Substitutions in a minibinder against Macrostomum lignano thioredoxin-dependent peroxiredoxin

The target was a thioredoxin-dependent peroxiredoxin from Macrostomum lignano, or possibly one domain of it.

Target sequence: MPGQDAVCIGDCVPDLAGTAILGDDVGDLNLQAYKSTNHYLVVIFVPSTKRSPRQPSCFAELAQMGEEMVKELHEKFKTYVVGVVDATPEQVGAWMAEEGVEGKSRCLSYPVICDPCGEFSSVFGMWQRGSSGGGLFRGHVIVNETGRLRHVTINHPEISRNQHELFRLVAAFKHTDVHGEVCPAEWKPGDATIIPDAVGSQEFFRKKWGT

Starting binder sequence: MSLEEEARVLEELFKNADIYHVIFLIFMRVEKLIKDKGPEGIKIVREVLERVKDSNADEPIIKEVEEMLDEAEKQ

Computed backbone of the complex, before any changes:
Amino acid sequence: MPGQDAVCIGDCVPDLAGTAILGDDVGDLNLQAYKSTNHYLVVIFVPSTKRSPRQPSCFAELAQMGEEMVKELHEKFKTYVVGVVDATPEQVGAWMAEEGVEGKSRCLSYPVICDPCGEFSSVFGMWQRGSSGGGLFRGHVIVNETGRLRHVTINHPEISRNQHELFRLVAAFKHTDVHGEVCPAEWKPGDATIIPDAVGSQEFFRKKWGT
Amino acid sequence: MSLEEEARVLEELFKNADIYHVIFLIFMRVEKLIKDKGPEGIKIVREVLERVKDSNADEPIIKEVEEMLDEAEKQ
Repeated sequence: MPGQDAVCIGDCVPDLAGTAILGDDVGDLNLQAYKSTNHYLVVIFVPSTKRSPRQPSCFAELAQMGEEMVKELHEKFKTYVVGVVDATPEQVGAWMAEEGVEGKSRCLSYPVICDPCGEFSSVFGMWQRGSSGGGLFRGHVIVNETGRLRHVTINHPEISRNQHELFRLVAAFKHTDVHGEVCPAEWKPGDATIIPDAVGSQEFFRKKWGT
Repeated sequence: MSLEEEARVLEELFKNADIYHVIFLIFMRVEKLIKDKGPEGIKIVREVLERVKDSNADEPIIKEVEEMLDEAEKQ
């Protein structure tokens, strides 16, 4: 566990499971369960709210990945989303009850893995060791449909995630999977790409910069 | 909850598998049935799969559940 090397870009993510909450259900969720569906997997890591009273709540950050964003990732990009927090199922459940409106607990549109000790998150290098027993970095990973790690973002807990960058990365990986082209700097969905050979590179530069 | 009641709940979840979070509810409940009920759980899930295949349920989700059952039976 601790002291094992984290999974690197290009490696297969090992068989990994954690206790997850989705609505009123609590149970094990195995990361390998998605592979037969030919989907990418996005795992978002959100540190608990115990860090600073001035930061948005853990639920508020998880909820920024709203139902419409999750649906679009699934339907348009064949991508699943799973959340991870450094809290117990009991803490997450209590937190969802406190965030409720009209007497109803507030539910997320995707499952959240409860990782209070960092065993799940350490596999991805997302666990910050510390004097208080450690805590979760803020970040995300993108895993392709065969279980290979394509992307890792790790930020200090004080830096919030840009959800649009997450969408852009998924779109870029999906585009290159189909076309074999390279997404240039500042690429957005719909922009030109570069064919990864001498002829394709010359064509891209001519169109983009007229040289 | 009886196995028949669990089968009815699971079948209803499959009818709504176009709703994203329902997909994961299916996965989690299938895992629980396998863990808690063993061969009888596997049998019930397969019966549900046969019923939902004819109703145009989401094929990738059905395929994943079939893989979960096949893996459990190797144990």

Nothing was measured in the lab: every structure and outcome here came from a computer prediction.

Mutant 1. Glu67 to Asp shortened a side chain in the binder's fourth helix that only grazed the target's Ser36. The mutant ranked about level with the starting design, which was retained. Asp67 made no consistent contact, while the binder's Met28 picked up the target's Leu29. Position 67 probably had little to lose.

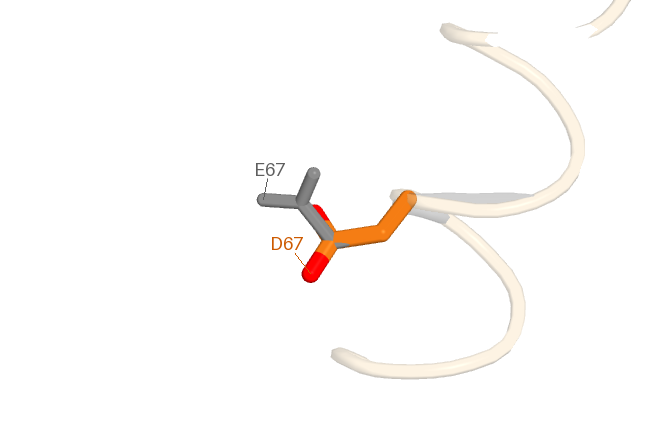
Glu67 to Asp, with the old binder overlaid on the new pose, the old side chain gray and the new one orange; target residues, blue in these close-ups, are too distant to appear. These views use one predicted model apiece and draw its polar contacts as dashes; the discussion ignores those that don't recur across predictions.

Mutant 2. Tyr20 to His changed a residue in the binder's second helix that lay against the target's Val70, His74, Tyr80, Ser109 and Tyr110 and hydrogen-bonded to the backbone of Val81. The mutant ranked far higher and became the best design so far. His20 kept most of that packing, added Val81, and hydrogen-bonded to the backbones of both Val81 and Ser109. A compact ring with two nitrogens likely suited a site combining nonpolar walls with available backbone groups. The binder's Glu67 also gained a hydrogen bond to the target's Ser36.

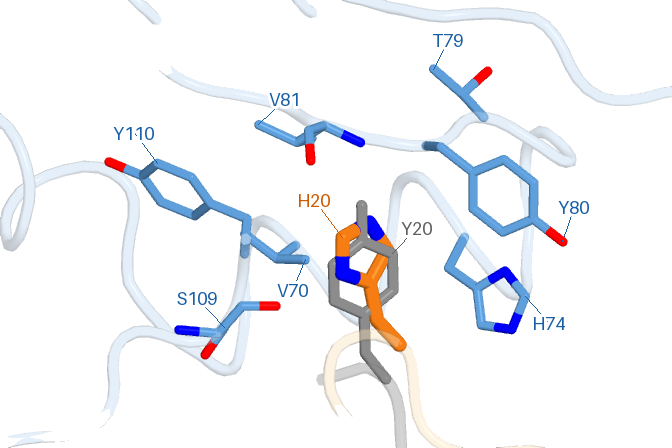
Tyr20 to His, with target residues including Val70, His74, Tyr80, Val81, Ser109 and Tyr110.

Mutant 3. Leu25 to Glu replaced a second-helix residue that rested on the target's Leu22 and Asp25. It was strongly disfavored by the calculation relative to the His20 design, and Leu25 stayed. No reliable pose emerged, so the new contacts were unknown. Glutamate would plausibly give up hydrophobic contact with Leu22 while bringing a negative charge close to the aspartate.

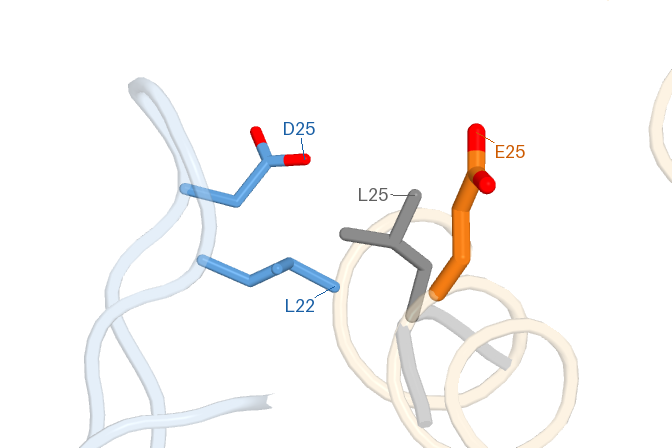
Leu25 to Glu, beside the target's Leu22 and Asp25.

Mutant 4. Phe24 to Met exchanged a second-helix ring that packed against the target's Leu29, Tyr80, Val82 and Pro111. The mutant was expected to be a stronger binder and became the best design so far, carrying both His20 and Met24. Met24 itself touched only Tyr80 and Pro111. However, the binder's Met28 gained packing on the target's Leu29 and a backbone-to-backbone hydrogen bond with its Asp28, which the binder's Glu31 now also reached. A few contacts elsewhere were lost. The slimmer, flexible side chain may have let the helix settle better against this target strand.

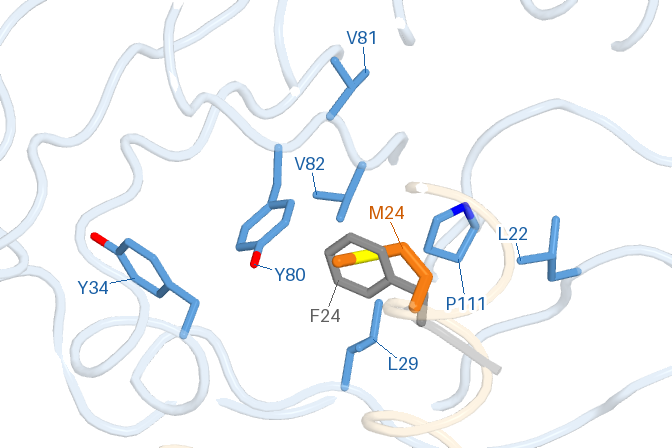
Phe24 to Met, with target residues including Leu29, Tyr80, Val82 and Pro111.

Mutant 5. Glu64 to Lys reversed a charge in the binder's fourth helix. The glutamate had nestled against the target's Ala33, Tyr34, Ser36 and Thr37, hydrogen-bonding to the backbone from Tyr34 through Ser36 and to the Ser36 side chain. The substitution was computed to be unfavorable and was dropped. Lys64 bonded to the backbones of Ala33 and Lys35 but lost Tyr34 and Ser36, and the backbone bond from the binder's Met28 also disappeared. This stretch probably needed a hydrogen-bond acceptor for its backbone NH groups, a role lysine's side chain cannot fill.

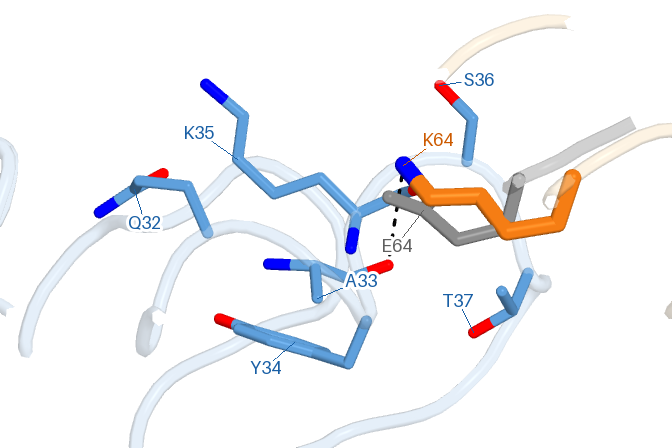
Glu64 to Lys, alongside the target's Gln32 through Thr37.

Mutant 6. Glu31 to Gln removed the charge from a second-helix residue lying against the target's Asp28. The ranking hardly moved, and Glu31 remained. Gln31 made the same contact, suggesting that any repulsion between the two acids had mattered little.

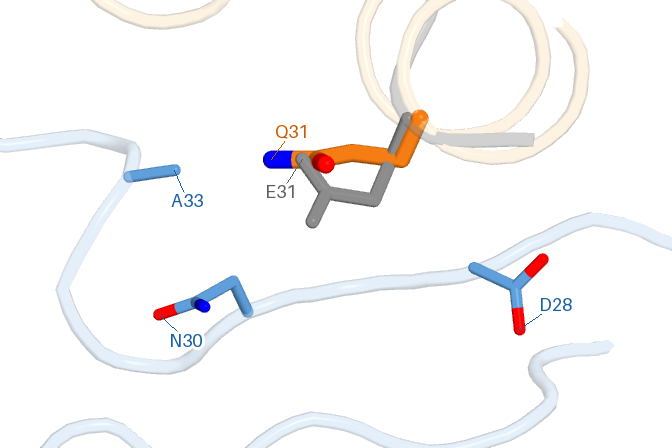
Glu31 to Gln, near the target's Asp28, Asn30 and Ala33.

Mutant 7. Met24 to Ile altered the binder side chain that sat on the target's Tyr80 and Pro111. The mutant ranked far worse than the best design so far, which kept Met24. Ile24 held on to Pro111 but traded Tyr80 for Leu22, Leu29 and Tyr34. The binder's Met28 lost the target's Ile21 and Leu22, along with its backbone bond to Asp28. Unlike methionine and phenylalanine, isoleucine branches right beside the backbone, and that bulk may have shifted the helix. Hydrophobicity alone was evidently not enough.

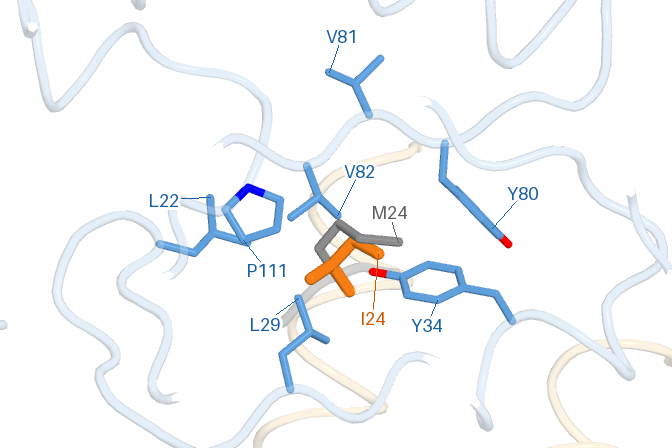
Met24 to Ile, with target residues including Leu22, Leu29, Tyr34, Tyr80 and Pro111.

Mutant 8. Glu67 to Asp was tried again, now in the binder containing His20 and Met24, where Glu67 just brushed the target's Ser36. The substitution was computed to be neutral and was not kept. Asp67 formed a hydrogen bond to Ser36, but the binder's Glu64 lost its bond to that side chain. One partner seemed simply to have replaced another.

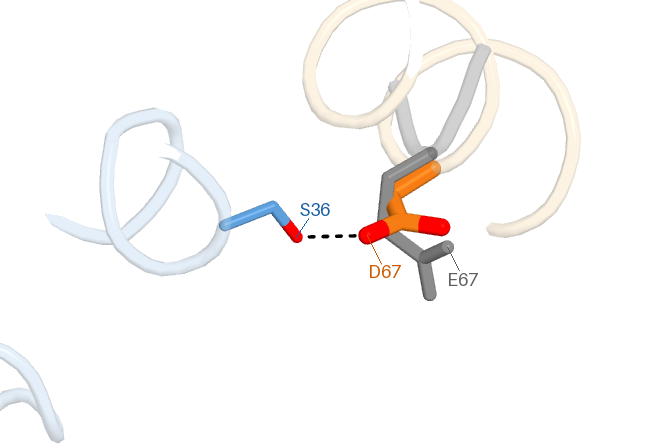
Glu67 to Asp, next to the target's Ser36.

Mutant 9. His21 to Arg lengthened a second-helix residue that had only faint contact with the target's Leu22 and Ser109. The calculation showed no real preference, so His21 stayed. Arg21 packed against Leu22, but this contact at the edge of the interface apparently added little.

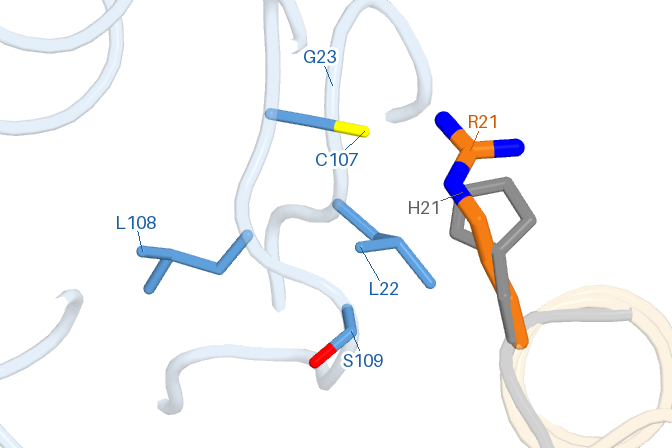
His21 to Arg, with target residues including Leu22, Cys107 and Ser109.

Mutant 10. His21 to Gln put a neutral amide at the same binder position, in place of the ring that skimmed the target's Leu22 and Ser109. The mutant ranked about the same as the best design so far and was set aside. Gln21 also leaned on Leu22. With histidine, arginine and glutamine faring alike, neither charge nor an aromatic ring appeared important here.

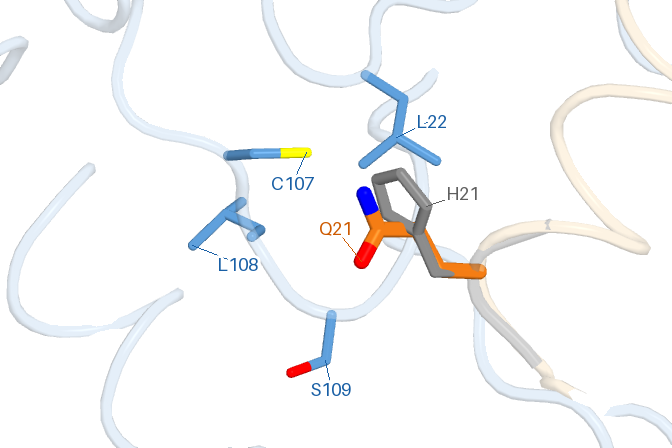
His21 to Gln, near the target's Leu22, Cys107, Leu108 and Ser109.

Mutant 11. Glu64 to Gln neutralized the binder residue that hydrogen-bonded to the target's backbone from Tyr34 through Ser36 and to the Ser36 side chain. Predicted binding was essentially unchanged, and Glu64 was retained. Gln64 preserved the packing and backbone bonds, losing only the bond to the serine side chain. Together with the lysine result, this suggested that an accepting oxygen at the right reach mattered more than negative charge.

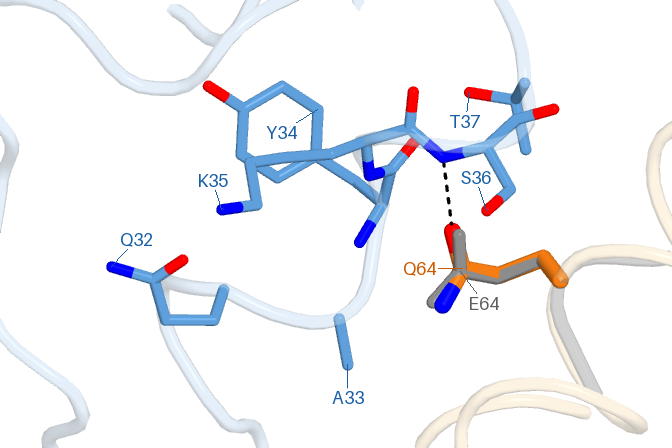
Glu64 to Gln, alongside the target's Gln32 through Thr37.

Mutant 12. Arg29 to Glu reversed the charge of a second-helix residue that formed a salt bridge with the target's Asp25. The mutant was expected to be a much weaker binder than the best design so far and was discarded. The prediction did not settle on a dependable pose. Attraction had presumably turned into repulsion, echoing the result of placing glutamate at binder position 25, near the same aspartate.

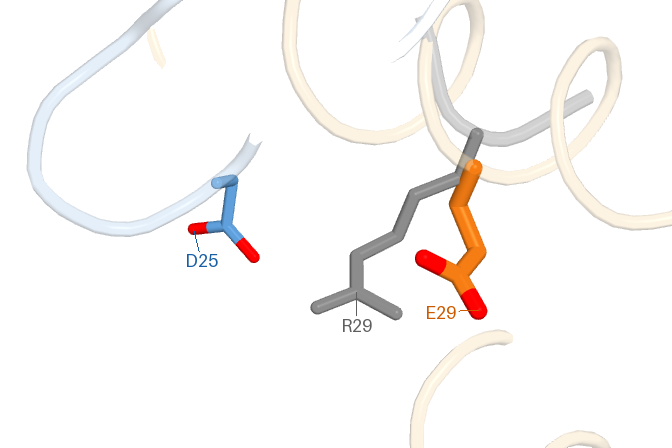
Arg29 to Glu, with the target's Asp25.

Mutant 13. Met28 to Val shortened a widely connected residue in the binder's second helix. The methionine touched the target's Ala20, Ile21, Leu22, Asp25, Gly27, Leu29 and Pro111, and its backbone bonded to that of Asp28. The substitution was computed to be highly unfavorable, and Met28 stayed. The mutant could not be placed with confidence. Valine was probably too short to span this surface, and its branching is also less suited to a helix.

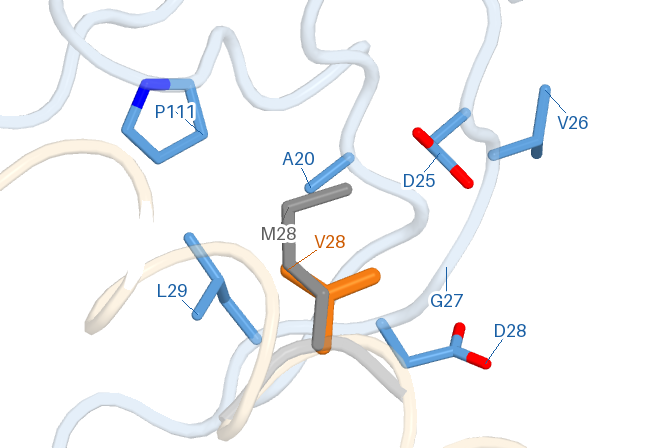
Met28 to Val, overlaid on the earlier design's pose, with the target's Ala20, Asp25 through Leu29, and Pro111.

Mutant 14. Glu67 to Gln took the charge off the binder residue that lightly touched the target's Ser36. It was neither favored nor disfavored, leaving the best design so far unchanged. Gln67 was just as loosely engaged, which fitted the picture of a peripheral position given by the aspartate mutants.

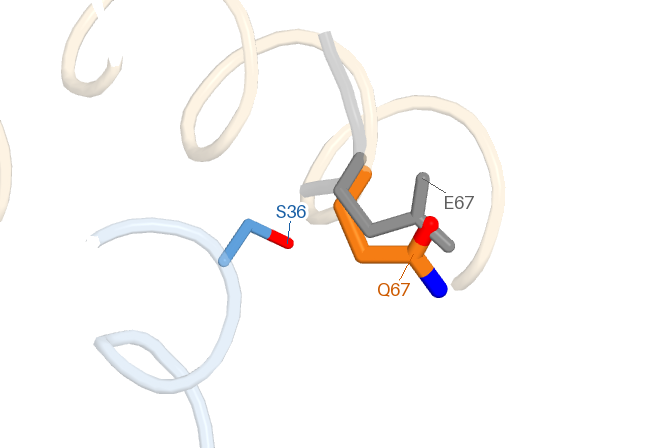
Glu67 to Gln, next to the target's Ser36.

Mutant 15. Glu31 to Ala cut the binder side chain that met the target's Asp28 back to a methyl group. The mutant ranked roughly level with the best design so far and was not carried forward. Ala31 still touched Asp28. As glutamate, glutamine and alanine all served, the outer part of this side chain seemed dispensable.

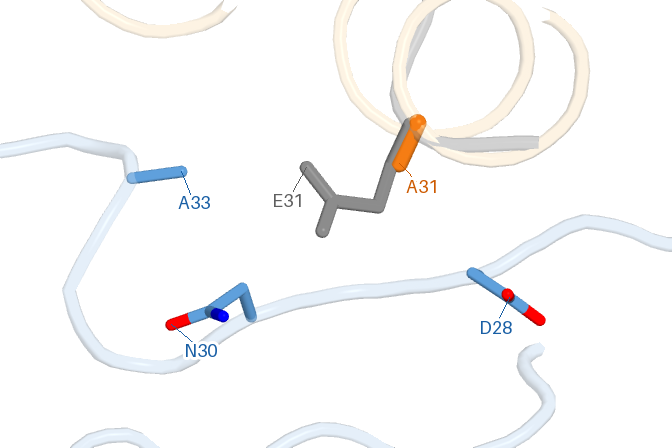
Glu31 to Ala, near the target's Asp28, Asn30 and Ala33.

Mutant 16. His20 to Trp enlarged the binder ring that sat among the target's Val70, His74, Tyr80, Val81 and Tyr110 and bonded to the backbones of Val81 and Ser109. The mutant ranked far lower, so His20 was kept. Trp20 touched Val70, Lys71, His74 and Ser109, but lost Tyr80, Val81, Tyr110 and both hydrogen bonds. The binder's Asp18 also lost its bond to the target's His74, and the binder's Met28 and Glu31 lost their links to Asp28. The double ring was likely too large to seat, disturbing contacts along the helix.

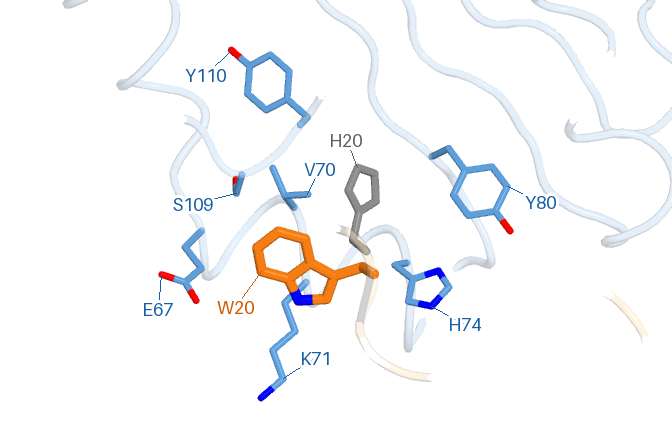
His20 to Trp, with target residues including Val70, Lys71, His74, Tyr80, Ser109 and Tyr110.

The best design overall was mutant 4, combining Tyr20 to His with Phe24 to Met. It ranked far higher than the starting design, and its interface was predicted with confidence.

Final binder sequence: MSLEEEARVLEELFKNADIHHVIMLIFMRVEKLIKDKGPEGIKIVREVLERVKDSNADEPIIKEVEEMLDEAEKQ

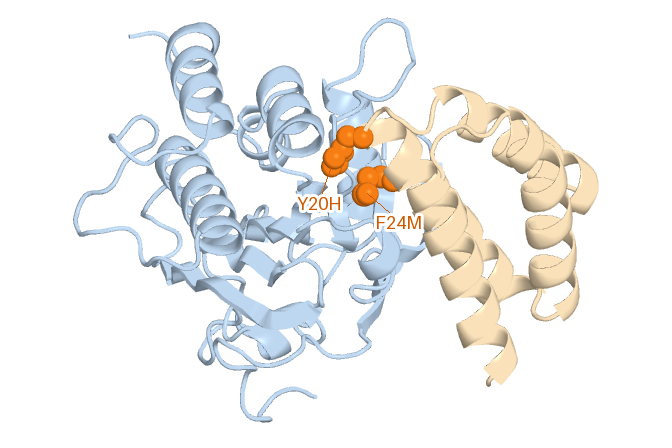
The final complex, with the target pale blue, the binder pale orange and the substituted side chains at positions 20 and 24 as orange spheres.

For this target, the predictions favored an interface carried by binder positions 20, 24, 25, 28 and 29 in the second helix, supported by position 64 in the fourth. Position 20 did best with a small ring able to hydrogen-bond to the target's Val81 and Ser109 backbone: histidine ranked well above tyrosine and tryptophan. Positions 24 and 28 favored long, flexible, nonpolar methionine, the first against the target's Tyr80 and Pro111 and the second across the surface around its Leu22 and Leu29. Near the target's Asp25, the calculation preferred hydrophobic leucine at 25 and positively charged arginine at 29. Position 64 suited a hydrogen-bond acceptor, glutamate or glutamine, facing the target's backbone from Tyr34 through Ser36.

Binder positions 21, 31 and 67 tolerated every substitution tried but offered no clear gain. The predictions argued against a bulky ring at 20, beta-branched side chains at 24 or 28, acidic residues at 25 or 29, and lysine at 64.